**Redesigning a three-helix minibinder against a MazG-like family protein**

The site poses a mixed chemical problem. Its centre is a greasy stretch of helix, which rewards a binder that buries carbon-rich side chains against it. Its margins carry acids, a lysine, a serine and a pair of tyrosines, where a purely greasy surface would leave charges and polar groups unanswered. A binder must therefore cover the middle closely and still offer suitable partners at the edges.

The target was a MazG-like family protein from Bacillota, whose sequence may be a single domain of it: MALFDREIDITRNIKIIEWLKSELLTDIANLFKVLVNGVREEVHESVAETLSNIILICYMLGRRLGVSYNSIEIKINNKIKLGIIENHDVEKYYGDLTELAKHLNSSRMQNKV

The starting binder, a minibinder of 75 residues folded as three helices, was: SSDEEEDLKEKLLFKSAIKFVESIEKLFGDDSPNSKKIRPLIKELKRVLKSGDPAEALLEGADILLKIRDVIRDD

Backbone model:
């Protein structure tokens, strides 16, 4: 019984991982299709929906693969810092990484208050 | 100017899309049997995303992403 239950759990985990990988590709393809019609106010909600799906799937996939949510977030913060130091184009022209760092720090302060 | 801003936005979009494709490429590994089917699709995807017409790049890119999806689902 215990060994049989472990084999069911392993099989279920493998199926979930493969499903998450396929859904990630589907969501990226959907993002490309949403952007085909150009940047308009109507598209902003569809972009936000699609991006939120992608972000959620990345966290779920990471966890199924043994990568903690915190480990992903630490790597994101380090990539933001590195992008600012290296003056990547989105930071150079728009300050996007600086603004994202402010946003993520503000969210942590709100959750701790 | 508007034309220079639009050209810069297009270059940044393609650069970000290439990084997403490289992250996806790592998910499949280099040693799997499916990597031989997926590598030419990834190469074509990178080529299409660098093309000059953004709408065609996005439509062709989406189709190629779904082809890669189908390869992993058939396995």
């Amino acid at each position: 019984m215990a060994l049989f239950d472990r084999e069911i759990d392993i099989t279920r985990n493998i199926k979930i991982i493969e499903w998450l990988k396929s859904e990630l590709l589907t969501d990226i393809a959907n993002l490309f299709k949403v952007l085909v019609n150009g940047v308009r106010e109507e598209v902003h909600e569809s972009v936000a929906e699609t991006l939120s799906n992608i972000i959620l799937i990345c966290y779920m996939l990471g966890r199924r693969l043994g990568v903690s949510y915190n480990s992903i977030e630490i790597k994101i913060n380090n990539k933001i810092k590195l992008g600012i130091i290296e003056n990547h184009d989105v930071e150079k022209y728009y300050g996007d990484l600086t603004e994202l760092a402010k946003h993520l720090n503000s969210s942590r302060m709100q959750n701790k208050v | 100017s508007s034309d220079e801003e639009e050209d810069l936005k297009e270059k940044l979009l393609f650069k970000s899309a290439i990084k997403f494709v490289e992250s996806i490429e790592k998910l499949f590994g280099d040693d799997s049997p499916n990597s031989k089917k997926i590598r030419p699709l990834i190469k074509e995807l990178k080529r299409v995303l660098k093309s000059g017409d953004p709408a065609e790049a996005l439509l062709e890119g989406a189709d190629i992403l779904l082809k890669i999806r189908d390869v992993i689902r058939d396995d």

Every structure described here was computed, and each change in binding was likewise a prediction, not a measurement. In the starting model, helix 3 of the binder lay along the target's greasy stretch, with L58, L65 and L66 against I28, A29, F32, L35 and V36, while the binder's R73 bonded to S22 and E23. Helix 1 reached K21 and L25 through F28 and I24, and D89 and Y94 through L12 and L8. Each step below mutated the best design so far, called the template.

The first step tested K9Q, on helix 1 of the binder, and its predicted binding was on par with that of the template, which was kept. K9 had no lasting contact with the target, and neither did Q9. Elsewhere F28 gained L25 and L49 lost F32, small shifts that may simply have offset each other.

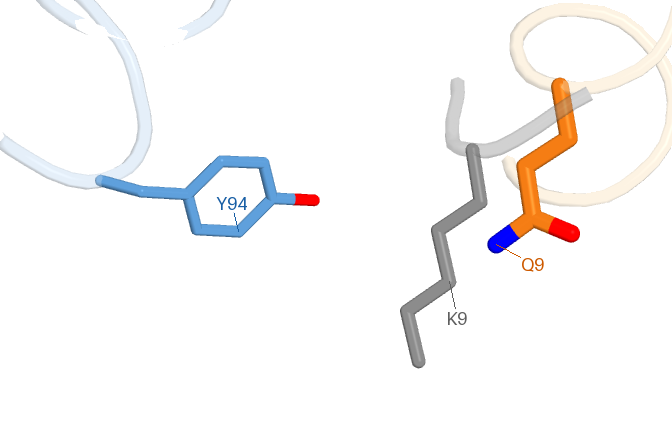
K9Q on the binder, with the old side chain in gray, the new one in orange and target residue Y94 in blue. Dashes in these pictures mark polar contacts in a single prediction; the text counts only contacts that most of the models share.

Introduced into helix 3, L59Q gave a predicted affinity that was conserved, and the template again stayed as it was. L59 had rested against the target's V36, whereas Q59 only grazed it. The loss of a greasy contact for a polar side chain cost little in the prediction, perhaps because neighbouring leucines still covered V36.

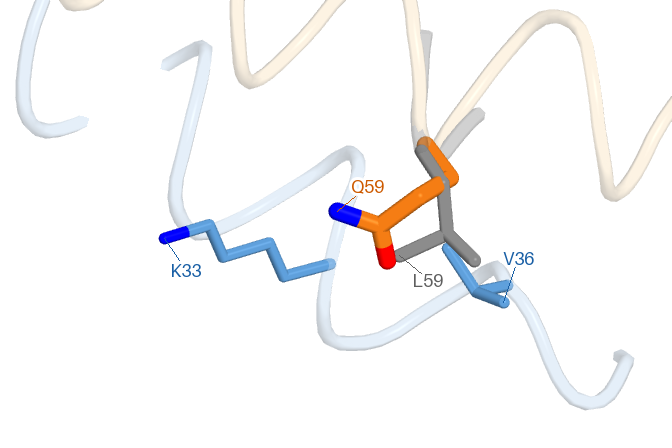
L59Q on the binder, beside target residues K33 and V36.

The third step combined L12M/G61S/L65Q/R73L. In this model the mutations appeared to leave the binder far worse at binding the target, and they were dropped. L65 had filled the space over I28, A29 and F32, and R73 had paired with E23 and hydrogen-bonded to S22. The variant could not be placed reliably, so its new contacts are unknown. Glutamine is poorly suited to a greasy pocket and leucine cannot replace arginine's charge, but the four changes were not separated.

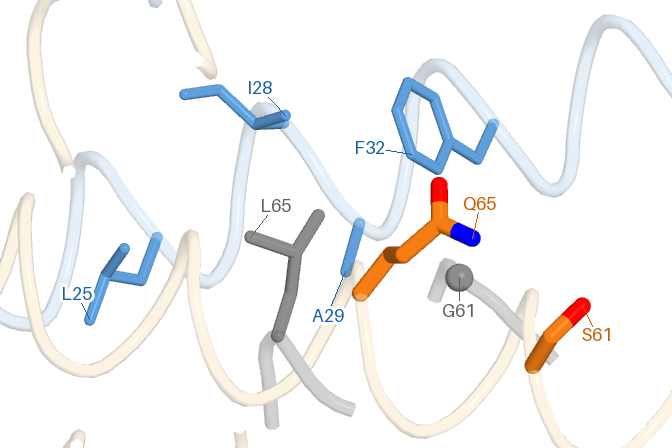
L65Q and G61S, with the variant laid onto the earlier design's pose, near target residues L25, I28, A29 and F32.

Next came L8S/A62F/L65F, whose predicted binding was far weaker than that of the template, which remained in place. L8 had covered the target's Y94, A62 had sat against A29 and K33, and L65 had occupied the greasy centre. No dependable placement was obtained for the variant. Two phenylalanines may have been too bulky for a closely packed helix, though the loss of L8 could also have contributed.

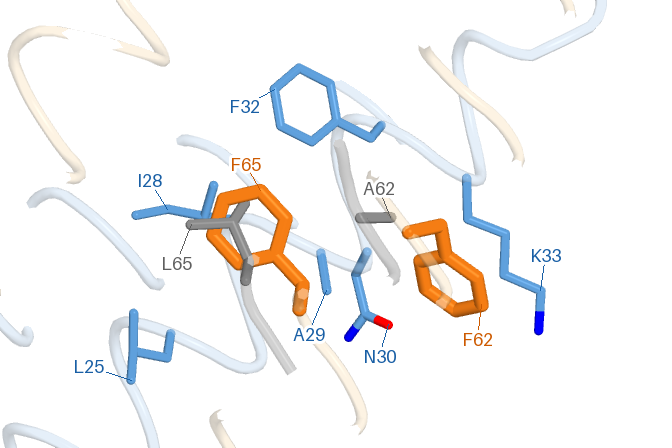
L65F and A62F on the binder, with target residues L25, I28, A29, N30, F32 and K33.

Introduced into the loop after helix 1, S32R gave a predicted affinity that was improved, and the variant became the template. S32 had made no steady contact. R32 formed a salt bridge with the target's E18, although it also lay near the like charge of K21, and F28 gained L25. As the only mutation made, it can be credited with the gain, probably through the new pairing of opposite charges.

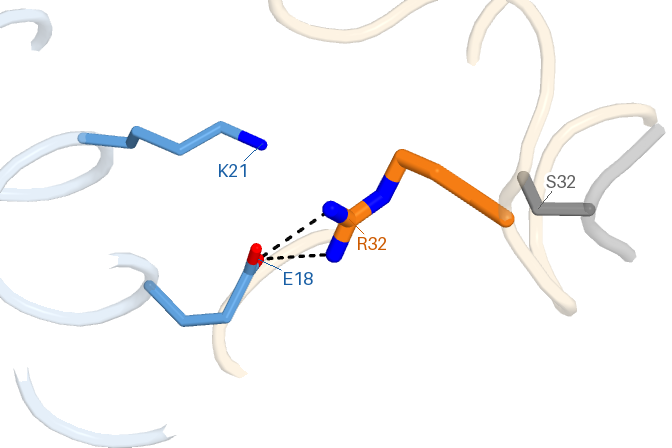
S32R, with the old binder laid onto the new pose, near target residues E18 and K21.

The sixth step was L12M/F20I/D30H, and in this model it appeared to leave the binder better at binding the target; all three mutations were carried forward. On helix 1, M12 lightly touched D89 and V90 where L12 had touched H88 and D89. I20 kept I28 but gave up F32, and I24 gained L25. H30, like D30 in the loop, made no steady contact. These modest exchanges do not clearly explain the gain, nor show which mutation produced it.

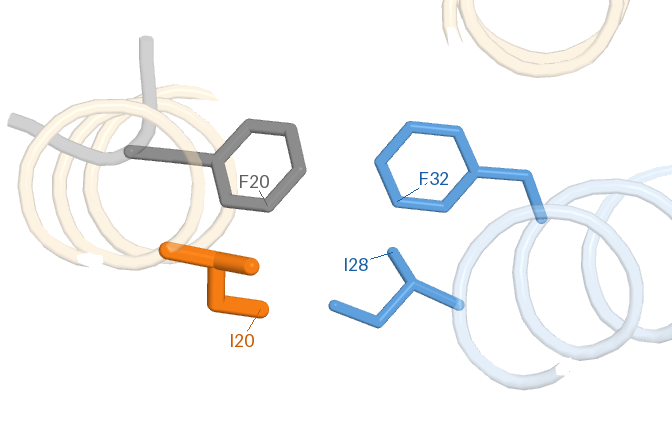
F20I on the binder, beside target residues I28 and F32.

The following variant carried L13Q/L65M/R69I/R73A, and its predicted binding was far weaker than that of the template, which was retained. R69 had hydrogen-bonded to T26 and packed against S22 and L25, while R73 had served S22 and E23. With no reliable pose, the replacements cannot be judged singly. Removing both arginines took away two positive charges near E23, a plausible part of the loss.

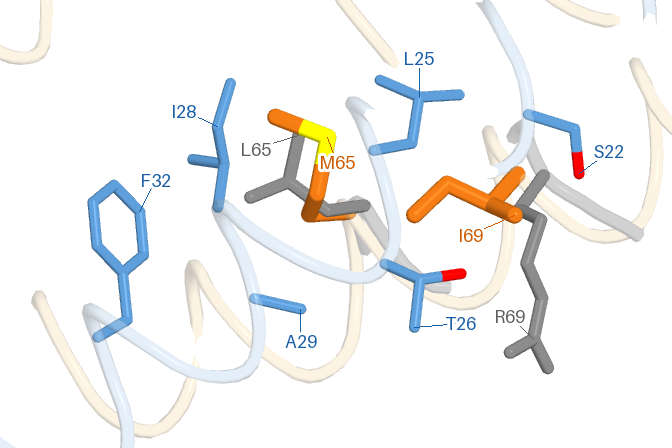
L65M and R69I, with the variant laid onto the earlier design's pose, near target residues S22, L25, T26, I28, A29 and F32.

Introduced alone into helix 3, G61W gave a predicted affinity that was severely compromised, and the template did not change. G61 had barely met F32, whereas W61 pressed firmly on it. In exchange, L49 lost F32 and the backbone of L27 lost its hydrogen bond to K21. The likely reason is size: a large ring where glycine had been seems to have disturbed contacts around it.

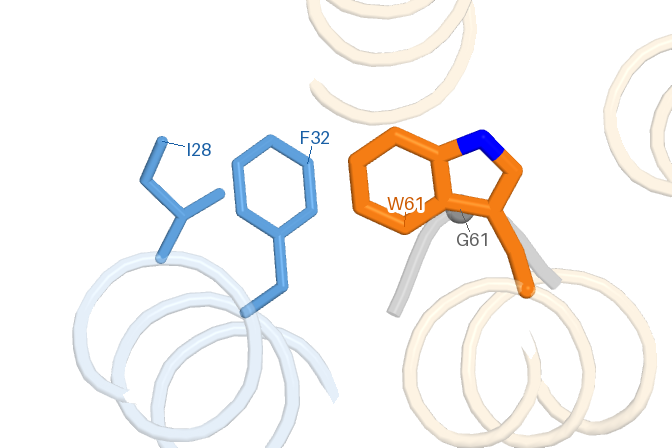
G61W on the binder, with target residues I28 and F32.

The ninth step brought together D7A/A17M/K36D/I68L. In this model they appeared to leave the binder better at binding the target, and the variant became the template. On helix 1, A17 had only brushed F32, while M17 packed against it; M12 gained D89 and L13 gained L35. L68 touched L25 more lightly than I68 had, and positions 7 and 36 faced no steady partner. The longer greasy side chain at 17 may have helped, but it was not tested apart from the others.

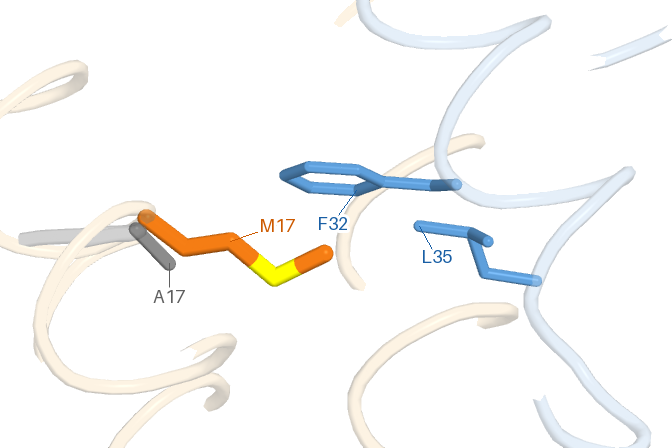
A17M on the binder, beside target residues F32 and L35.

Next, E4G/I24V/F28L was assessed together with P54L, and the predicted binding was stronger than that of the template, so all four mutations were kept. The contacts actually thinned: V24 kept L25 but lost I28, and L28 only skimmed K21 where F28 had packed against K21 and L25. G4 and L54 made no steady contact. The interface therefore does not explain the gain.

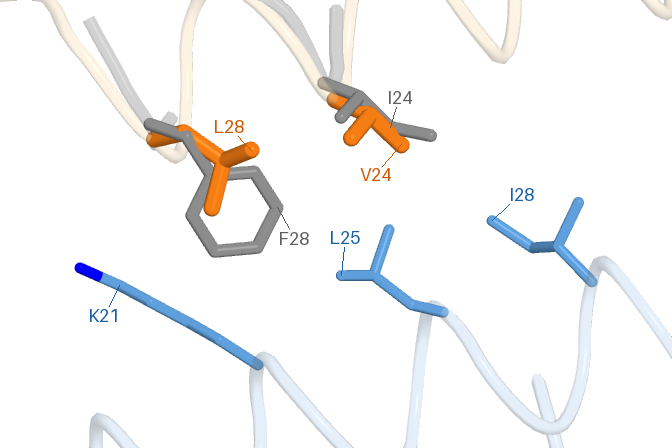
I24V and F28L on the binder, with target residues K21, L25 and I28.

Introduced into helix 1, D3P/K9Q/K11R gave a predicted affinity that was conserved, and the template stood. Q9 grazed the target's Y94 just as K9 had, and neither position 3 nor position 11 made steady contact before or after. With so little changed at the interface, a neutral result is unsurprising.

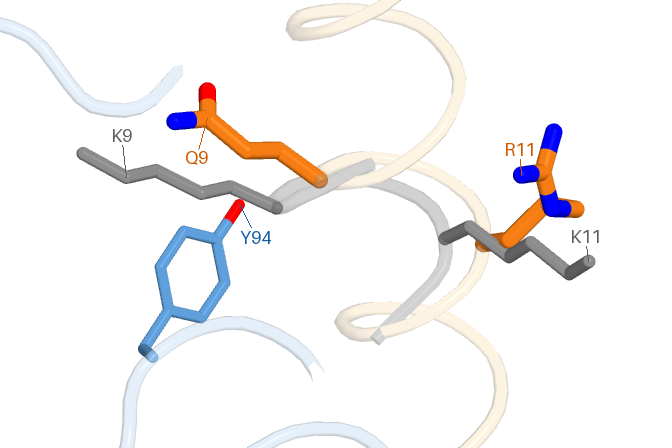
K9Q and K11R on the binder, near target residue Y94.

The twelfth step was L27M/L28W/L58V/A62V, and in this model it appeared to leave the binder far worse at binding the target; none was adopted. L27 had packed on K21 and L61, L58 on F32, L35 and V36, and A62 on A29 and K33. The variant had no trustworthy pose. All four replacements were still greasy, so altered size and shape are the likelier problem, at one position or several.

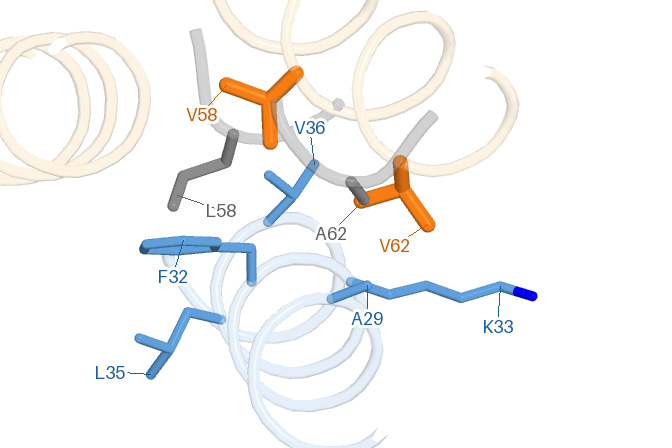
A62V and L58V on the binder, with target residues A29, F32, K33, L35 and V36.

The next variant, L8I/E10L/L27E/R69M, had predicted binding far weaker than that of the template, which was left unchanged. L8 had covered Y93, L27 had covered K21 and L61, and R69 had lain against S22 and L25. The pose was again unreliable. A glutamate at 27 would place a charge beside the greasy L61, one possible cause among four.

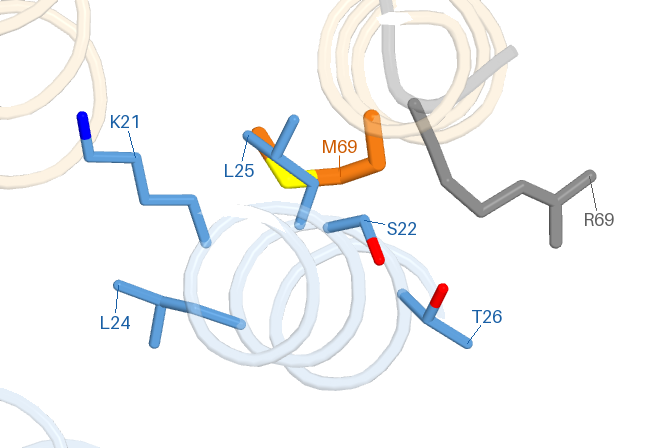
R69M, with the variant laid onto the earlier design's pose, near target residues K21, S22, L24, L25 and T26.

Introduced into the binder, E6L/R69Y/I72T gave a predicted affinity that was compromised, and the mutations were not kept. Y69 packed on S22 and T26 but lost L25; T72 hydrogen-bonded to S22 and packed on L25. Meanwhile V24 lost L25, and R73 lost both its hydrogen bond to S22 and its packing there. The new contacts apparently did not repay those losses.

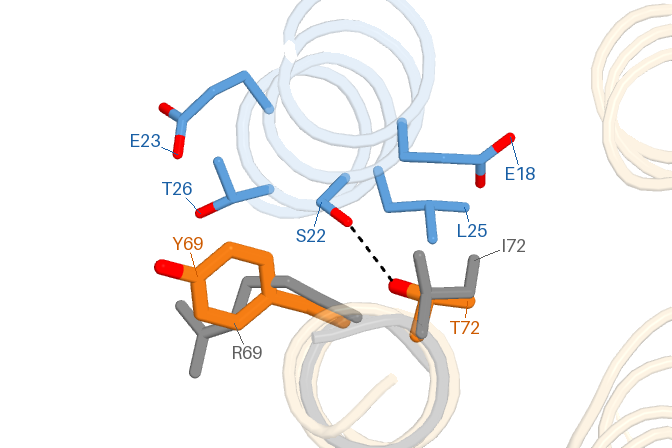
R69Y and I72T on the binder, with target residues E18, S22, E23, L25 and T26.

The step after that joined E6S/L65I/R69Y/R73L. In this model they appeared to leave the binder far worse at binding the target, and the template was kept. L65 had packed on I28, A29 and F32, R69 on S22 and L25, and R73 had held S22 and E23. The variant's pose was not dependable. Losing the charge at 73 offers a reasonable partial explanation, not an isolated one.

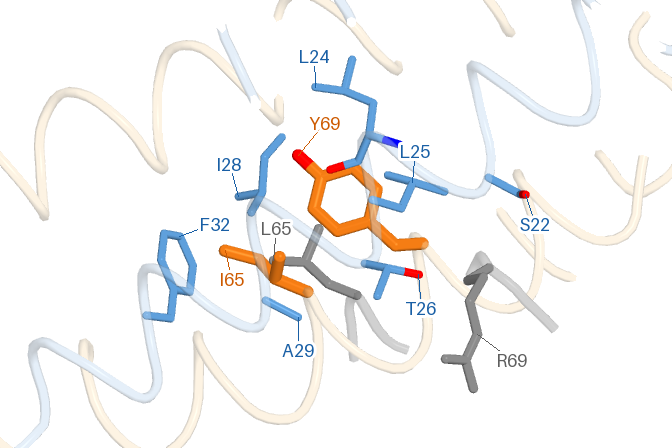
R69Y and L65I, with the variant laid onto the earlier design's pose, near target residues S22, L24, L25, T26, I28, A29 and F32.

Next, E5Y/L27K/R32I/I72A was assessed, and its predicted binding was far weaker than that of the template, which persisted. L27 had packed on K21 and L61, and R32 had bridged to E18; E5 and I72 had made only light contacts. No secure pose emerged. K27 would bring a positive charge towards K21, while I32 could not pair with E18, so either may have contributed.

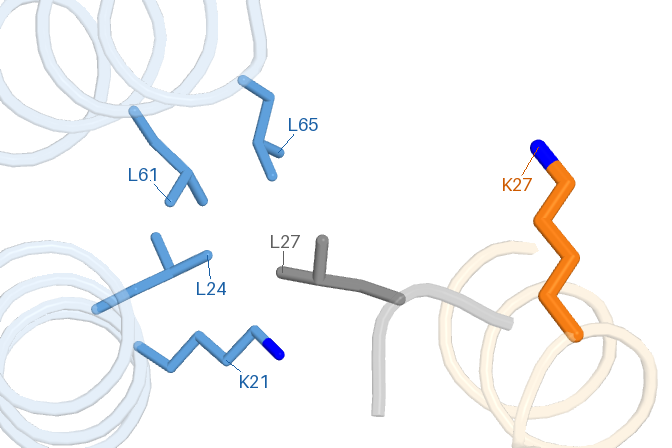
L27K, with the variant laid onto the earlier design's pose, near target residues K21, L24, L61 and L65.

Introduced alone into helix 1, M17W gave a predicted affinity that was compromised, and M17 was retained. W17 reached L31 and L35 as well as F32, and I72 gained K21 and S22. Yet M12 lost Y94, K15 lost its salt bridge with D89, and I20 lost I28. The bulk of tryptophan probably gained local contact at the expense of the rest of the helix.

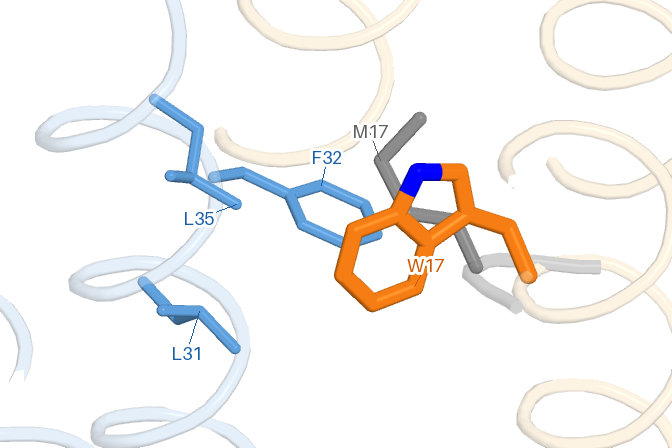
M17W on the binder, beside target residues L31, F32 and L35.

The eighteenth step returned to K9Q, now alone on the current template, and in this model it appeared to leave the binder no better or worse at binding the target. The template was unchanged. Both side chains merely grazed Y94, so the swap of charge for polarity had little to act on.

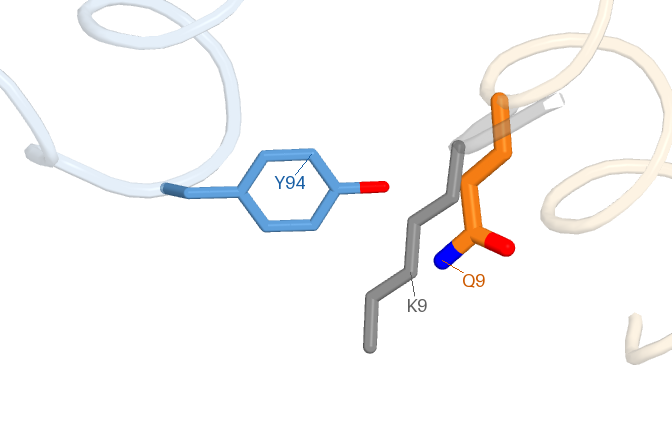
K9Q on the binder, with target residue Y94.

The variant then assessed was L13M/L27R/L68V/R73L, and its predicted binding was far weaker than that of the template, which was not replaced. L27 had packed on K21 and L61, and R73 had held S22 and E23, while L13 and L68 had touched the target lightly. The pose was unreliable. R27 would set like charge near K21 and L73 would remove a useful one, but their shares cannot be divided.

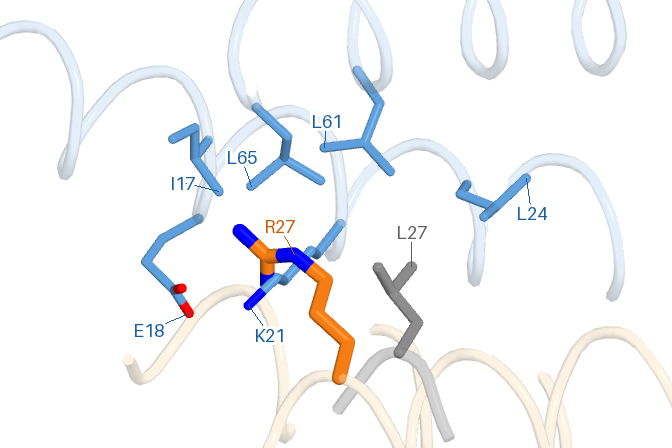
L27R, with the variant laid onto the earlier design's pose, near target residues I17, E18, K21, L24, L61 and L65.

The best design overall was therefore the template formed at the tenth step, with twelve mutations and predicted binding far stronger than the starting binder's: SSDGEEALKEKMLFKSMIKIVESVEKLLGHDRPNSDKIRPLIKELKRVLKSGDLAEALLEGADILLKLRDVIRDD

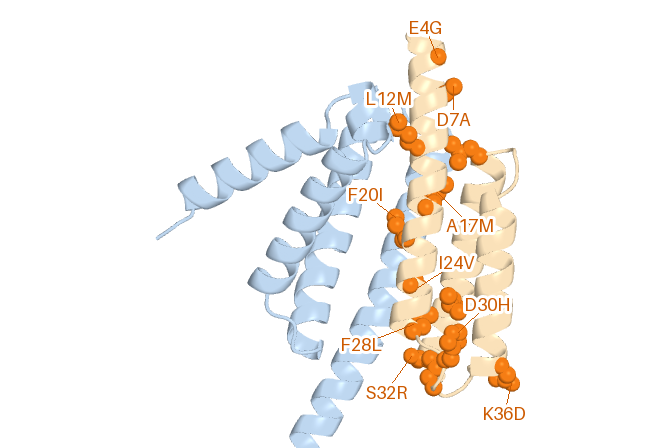
The whole final complex, with the target in pale blue, the binder in pale orange and the side chains that differ from the start as orange spheres.

Taken together, the predictions favor a binder that covers the target's I28, A29, F32, L35 and V36 with medium-sized greasy side chains, here L58 and L65, with the small A62 beside them. Every variant altering one of these three was predicted to be far worse, though always alongside other mutations. L27, over K21 and L61, carries the same lesson and the same doubt. Glycine is favored at 61, where tryptophan failed alone, and methionine over tryptophan at 17. At the polar edge, arginine is favored at 32, where it faces E18 and was tested singly, and probably at 73, facing S22 and E23; R69 also appears worth keeping, with less certainty. Positions 9 and 59 tolerated glutamine and leave room for other needs. What the predictions advise against is bulk forced into close-packed places, charge set against the greasy centre, and the loss of arginines that answer the target's acids. A new contact was no guarantee of a gain, since both tryptophans added some and were still predicted to bind less well.